Q: A tryptophan sits almost at the end of this target's chain, beside a greasy helical surface edged with charges. The protein is an actinomycete RNA polymerase sigma24 factor, or one domain of it.

Target: MRELSGLSDVILLGLVADKDEAALREIVERHSPWLLLRLLRKTPDRDLAHEALHDTFVAVWKHPRSFRGDGDLGARLWGIAIRQLASRLRKRAQPIPIAGLDLSMLSPTVRSAEDELLIAVEHGPVGDALRSLSPELRQVMQATVVDGLSTKEAAHLLGIPQGTVKSRARVAKARLREQLMSREAWS

Starting 64-residue minibinder: MSEEEKIRRIKRALQILISYFKLVFEALSDSDSKIDPEKVEKVLIKSLEFFVEKLEKYKKKLKQ

Backbone model:
């Protein structure tokens, strides 16, 4: 019996490139819980979150060599997942199924250690400054800076024009600076 | 947990922290304002100190 849980993501990606379905299943088990939780923080639509997650692992299955370069697989997966969510919000497309893969069984109540860290950071001075913004300004900063989306991708995710993303980002940065420069932010 | 999984979790934690530090950097990079360089430096250092503190607590939880 082969123990895949002990293998690195790099080794598993190599096995996926040889069409090893068990290796893909191991990657999914490792990364789905934390990816889903982060997606659900971006949208209350559970179906869209599951579709974006599914698309992410379809990409790994179809193009495993594109994930084997330098860099962390988790960071690459998140970048793809958030971009797939933005794309689906624009088009409302249906997912393309992977045979034998069913992500609908994942529970949003599973909390990862990474999610606990994110919460701790969000309740600190930077998070407080971000929460001081209107929801519209905060969403733009989260999409463009925290999640690294382009203006176009953020516009699709948020359902607003690109020019609005740009103008809101400028206002949000000015407001964040005021909050971060205050004595109370750090005392 | 395995050494490999500990490394993966630490990398994800760092990526979260880096993402939030970018907010501080972007907010302080506005060239349209008169910004006291000493205040900018102080905010950047305090931000890093806060993130290091959270990372250290996270690392301790991984060892338990």

How do they meet?

A: All structures and outcomes here are computed, not measured. That tryptophan, W186, meets the binder's second helix, which starts near position 39 after a loop. The first helix lies across L117, V121, V126 and V146. Names like these are the target's; binder residues go by position.

Q: The first variant has R to D at position 8, R to N at 9, I to K at 35 and F to T at 51. Originally, 8 touches R30, 9 grazes E114, 35 rests on R177, and 51 brushes V121 and V126. What's the binding verdict?

A: Unfavorable: much weaker predicted binding. The pose shifts, and of the edited residues only 9 keeps steady contact, with E114. Losing hydrophobic side chains at 35 and 51 may contribute.

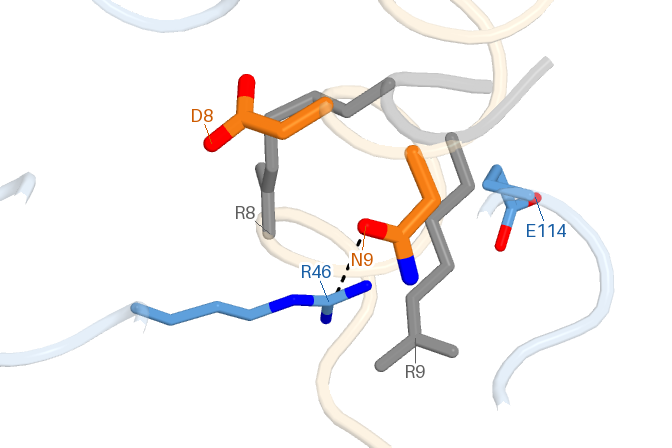
R to D at position 8 and R to N at 9 near R46 and E114, with old side chains gray, new ones orange and target residues blue. Each close-up shows one of several predicted models, with close polar atoms joined by dashes; the text goes by what most predictions agree on, which may be fewer bonds.

Q: Next come R to V at position 12, I to R at 16, Y to N at 20 and K to F at 46. Beforehand, 12 touches W34 and pairs with E114, 16 meets L118, 20 contacts V121, E122 and V146, and 46 meets W186. Would these mature affinity?

A: No, predicted affinity erodes sharply. The pose moves, and 16 pairs with E122, but 20 trades its partners for V126. Asparagine probably covers this greasy patch poorly.

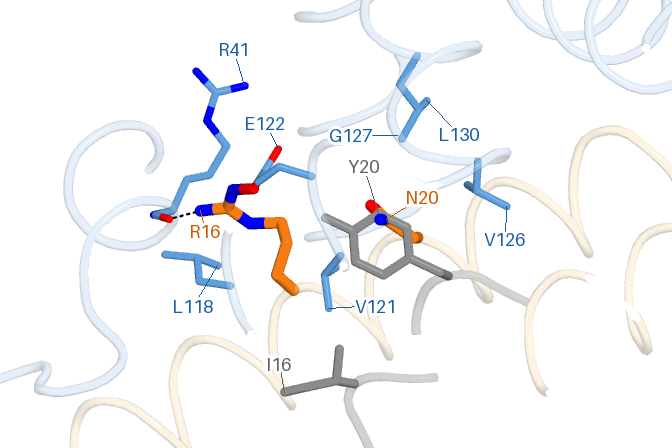
Y to N at position 20 and I to R at 16, with L118, V121, E122 and V126.

Q: Consider E to P at position 4, K to Q at 11, F to Y at 50 and Y to R at 58. Position 4 touches S8, 11 grazes D72, 50 covers V121, G124 and P125, and 58 covers A113, E114 and L117. What are they likely to do to binding?

A: Likely diminish it greatly. No reliable placement emerges, so contacts cannot explain why. Added polarity at 50 and 58 is one suspect.

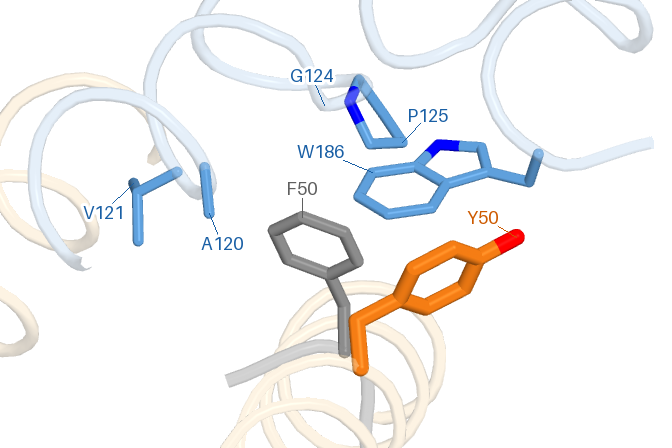
F to Y at position 50, with V121, G124 and P125.

Q: Take E to K at position 4, E to K at 26, K to R at 46 and Y to Q at 58, whose partners include S8, K173, W186 and L117 respectively. Does this variant outperform the incumbent, the best design so far?

A: No, it is predicted to underperform badly, and its docking is uncertain. Losing the ring at 58 could matter, but no edit is isolated.

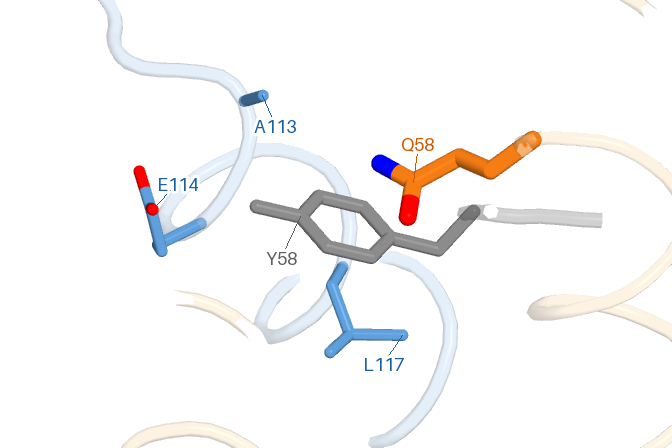
Y to Q at position 58, with A113, E114 and L117.

Q: What's the verdict on E to L at position 4, K to Y at 11 and R to D at 12, which currently meet S8, D72 (faintly), and W34 with E114?

A: Unfavorable: far weaker computed binding. Position 4 disengages, 12 moves to L37 and 11 grazes it. An acid at 12 may be unwelcome near E114.

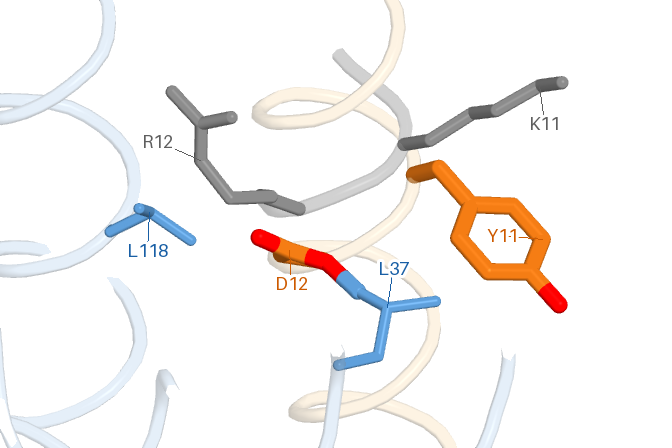
R to D at position 12 and K to Y at 11, with L37 and L118.

Q: Would R to E at position 8, L to M at 17, V to M at 24 and V to N at 40 mature affinity? The originals touch R30, L117, V126 with L180, and, lightly, M181.

A: No, modelled affinity falls steeply. Position 17 adds V121, but 8 only skims R30 and 24 loses L180. Methionine may fit worse there than compact valine.

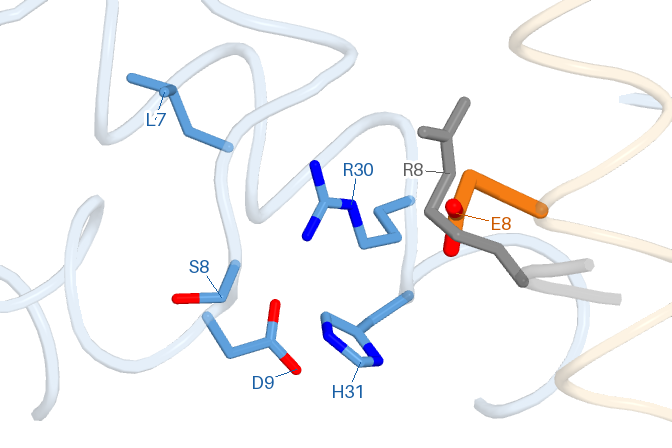
R to E at position 8, with D9, R30 and H31.

Q: Now R to E at position 8 comes with Y to F at 20, F to G at 50 and F to L at 51. Position 8 touches R30, 20 hydrogen-bonds to E122, 50 covers P125 and 51 brushes V126. What's the likely effect?

A: Likely a large loss of binding, with no trustworthy pose. Glycine removes a ring and tends to destabilize helices, a plausible contributor.

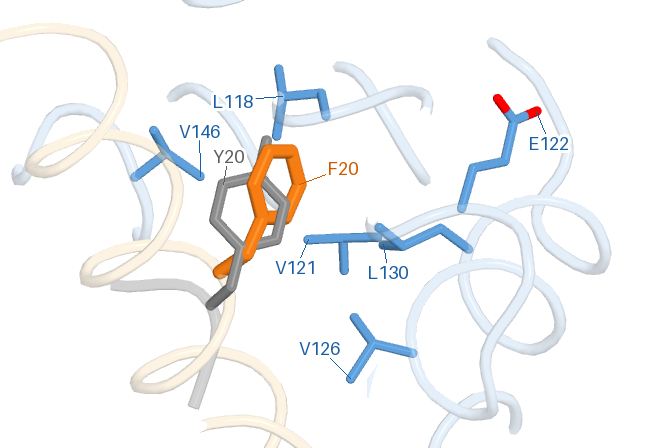
Y to F at position 20, with V121, E122 and V146.

Q: Does a variant with E to R at position 4, K to Y at 22, A to S at 27 and F to Y at 51 outperform the incumbent? Position 4 touches S8, 22 grazes V145, 27 nestles against L176 and R177, and 51 skims V121 and V126.

A: No, it falls far behind in prediction. Positions 4 and 27 gain hydrogen bonds to G6 and R177, but 27 loses L176, and 50 and 51 lose V121. The new bonds seem not to repay the lost packing.

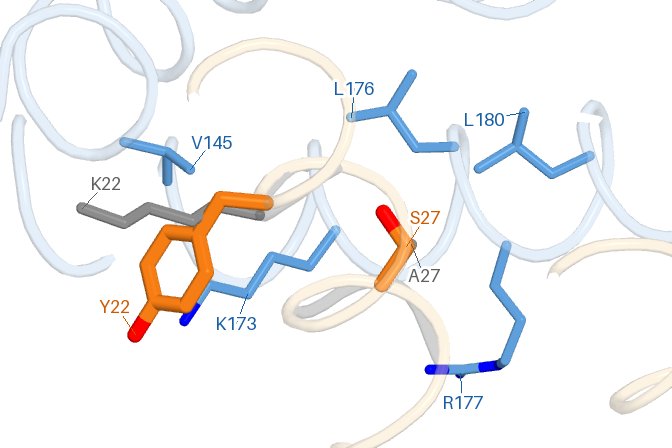
A to S at position 27 and K to Y at 22, with V145, L176 and R177.

Q: What's the verdict on E to R at position 26, S to E at 33, S to A at 47 and Y to F at 58? Position 26 pairs with K173, 33 grazes R177, 47 touches W186, and 58 hydrogen-bonds to E114.

A: Favorable: stronger predicted binding, so all these edits carry forward. Positions 47 and 58 keep their packing, 33 disengages, and 4 gains a salt bridge to R30. Less polar groups against W186 and L117 may outweigh the like charges of 26 and K173.

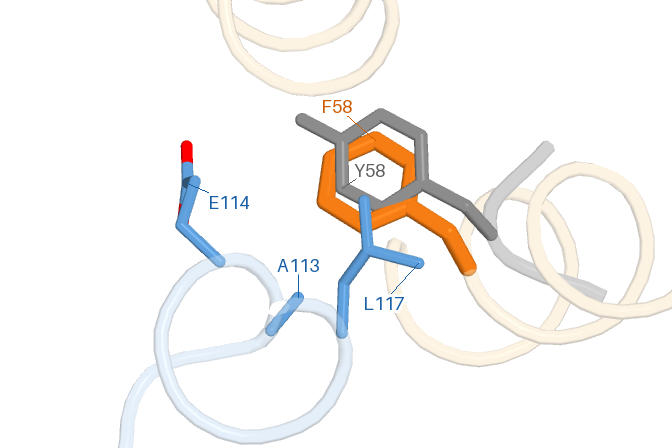
Y to F at position 58, with A113, E114 and L117.

Q: Would R to Y at position 9, Y to V at 20 and A to F at 47 mature affinity? In the new incumbent, 9 pairs with E114, 20 spans V121, E122, V126 and V146, and 47 touches W186.

A: No, computed affinity drops heavily, and the binder finds no dependable position. Valine may underfill its site, or phenylalanine may crowd W186.

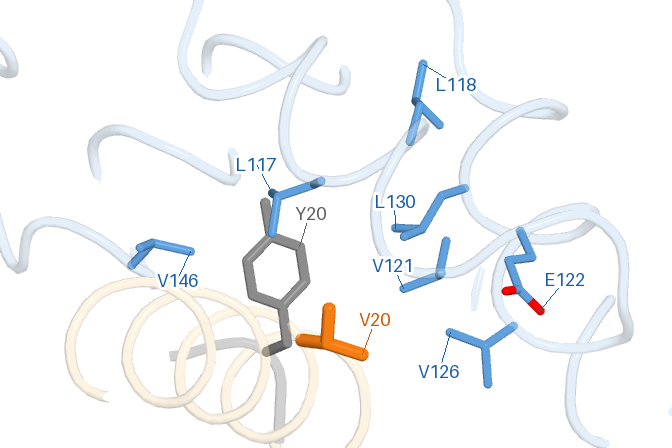
Y to V at position 20, with V121, E122, V126 and V146.

Q: What are R to Y at position 9, D to T at 30 and K to R at 54 likely to do? These positions meet E114, R177 and A120 respectively.

A: Likely diminish binding greatly. Positions 30 and 54 keep their partners, while 9 moves to V110. Its lost salt bridge, along with that of 4 to R30, may be responsible.

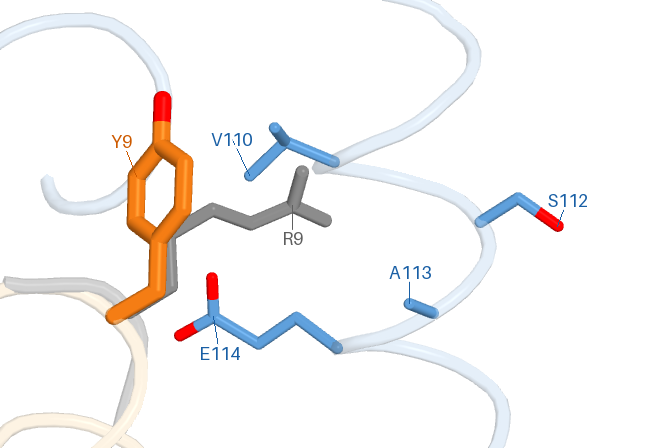
R to Y at position 9, with V110 and E114.

Q: Does R to N at position 12, with I to Y at 16 and R to E at 26, outperform the incumbent? Position 12 engages R30, W34 and E114, 16 touches W34, L117 and L118, and 26 sits on V145 near K173.

A: Yes, it is predicted to outperform, and becomes the incumbent. Position 12 keeps only W34, the ring at 16 also reaches R38 and V121, and 26 regains its K173 salt bridge. Broader packing and matched charges probably help, though the credit cannot be divided.

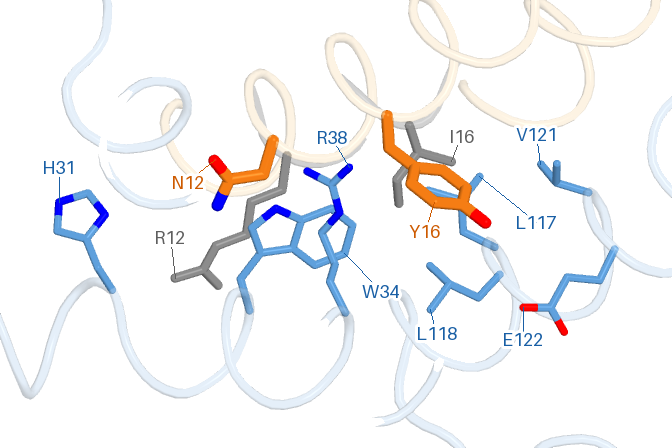
I to Y at position 16 and R to N at 12, with W34, R38, L117, L118 and V121.

Q: What's the verdict on R to Q at position 9, Y to W at 20, L to Y at 23 and I to P at 35? Position 9 pairs with E114, 20 and 23 share the patch around L130 and V146, and 35 rests on R177.

A: Unfavorable: much weaker modelled binding. The larger rings reach further, to G127 and Q142, but 9 loses its salt bridge, 35 moves to M181 and 12 leaves W34. Extra bulk may displace the helix.

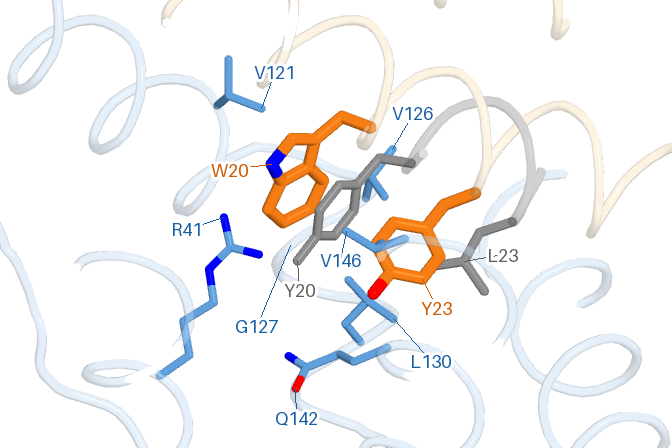
L to Y at position 23 and Y to W at 20, with V126, G127, L130, Q142 and V146.

Q: Would I to P at position 35, F to L at 50 and F to Q at 58 mature affinity? Their partners are R177, G124 with P125, and A113 with E114 and L117.

A: No, predicted affinity erodes severely, and the binding mode is unresolved. Removing both rings plausibly loosens the second helix's grip.

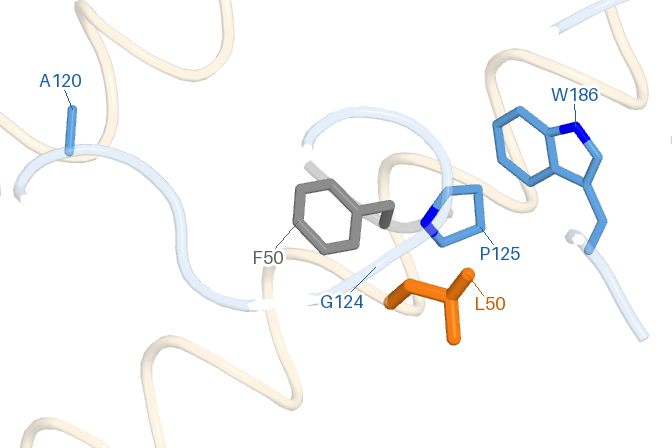
F to L at position 50, with G124, P125 and W186.

Q: What are R to Q at position 8, S to E at 29, F to R at 51 and K to Q at 54 likely to do? Position 8 touches R30, 29 has no steady partner, 51 meets V126 and 54 meets A120.

A: Likely diminish binding greatly, with no credible pose to inspect. A charge against hydrophobic V126 could be costly.

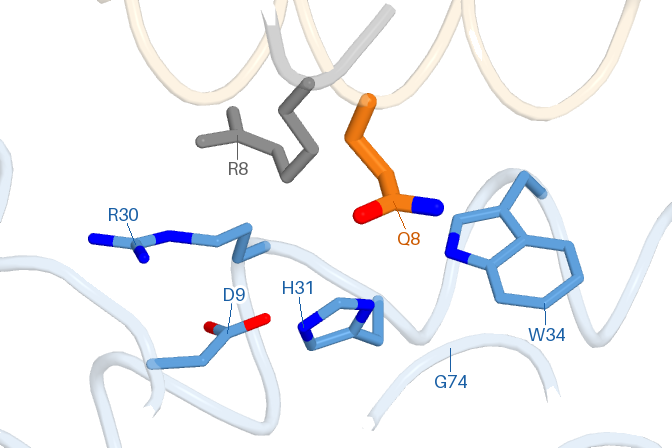
R to Q at position 8, with R30, H31 and W34.

Q: Which design comes out best?

A: The incumbent, predicted to bind far better than the start, with a confidently modelled interface. It keeps R to N at position 12, I to Y at 16, S to E at 33, S to A at 47 and Y to F at 58.

Final design: MSEEEKIRRIKNALQYLISYFKLVFEALSDSDEKIDPEKVEKVLIKALEFFVEKLEKFKKKLKQ

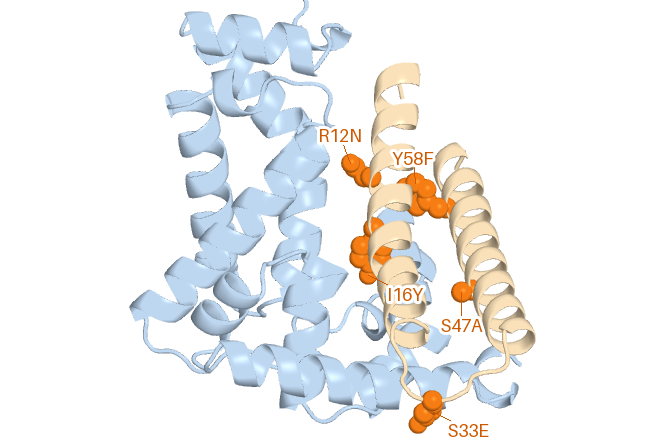
The final complex, with the target pale blue, the binder pale orange and side chains that differ from the start as orange spheres.

Q: What does this target want from a binder?

A: The predictions favor a hydrophobic face: tyrosine at 16 between W34 and L118, tyrosine at 20 and leucine at 23 around L130 and V146, and compact valine at 24 and alanine at 27 by L180 and L176. On the second helix they favor alanine at 47 against W186, and phenylalanines at 50, 51 and 58 against P125, V126 and L117.

At the rim they favor arginine at 9 for E114 and keeping arginine at 8, though contacts do not explain the latter. Glutamate at 26 complements K173, but that pairing appears dispensable, as does a salt bridge from 12.

They disfavor resizing 20, enlarging 23 or 24, and putting polar or smaller side chains at 50, 51 or 58. Every variant combines edits, so these preferences remain inferences.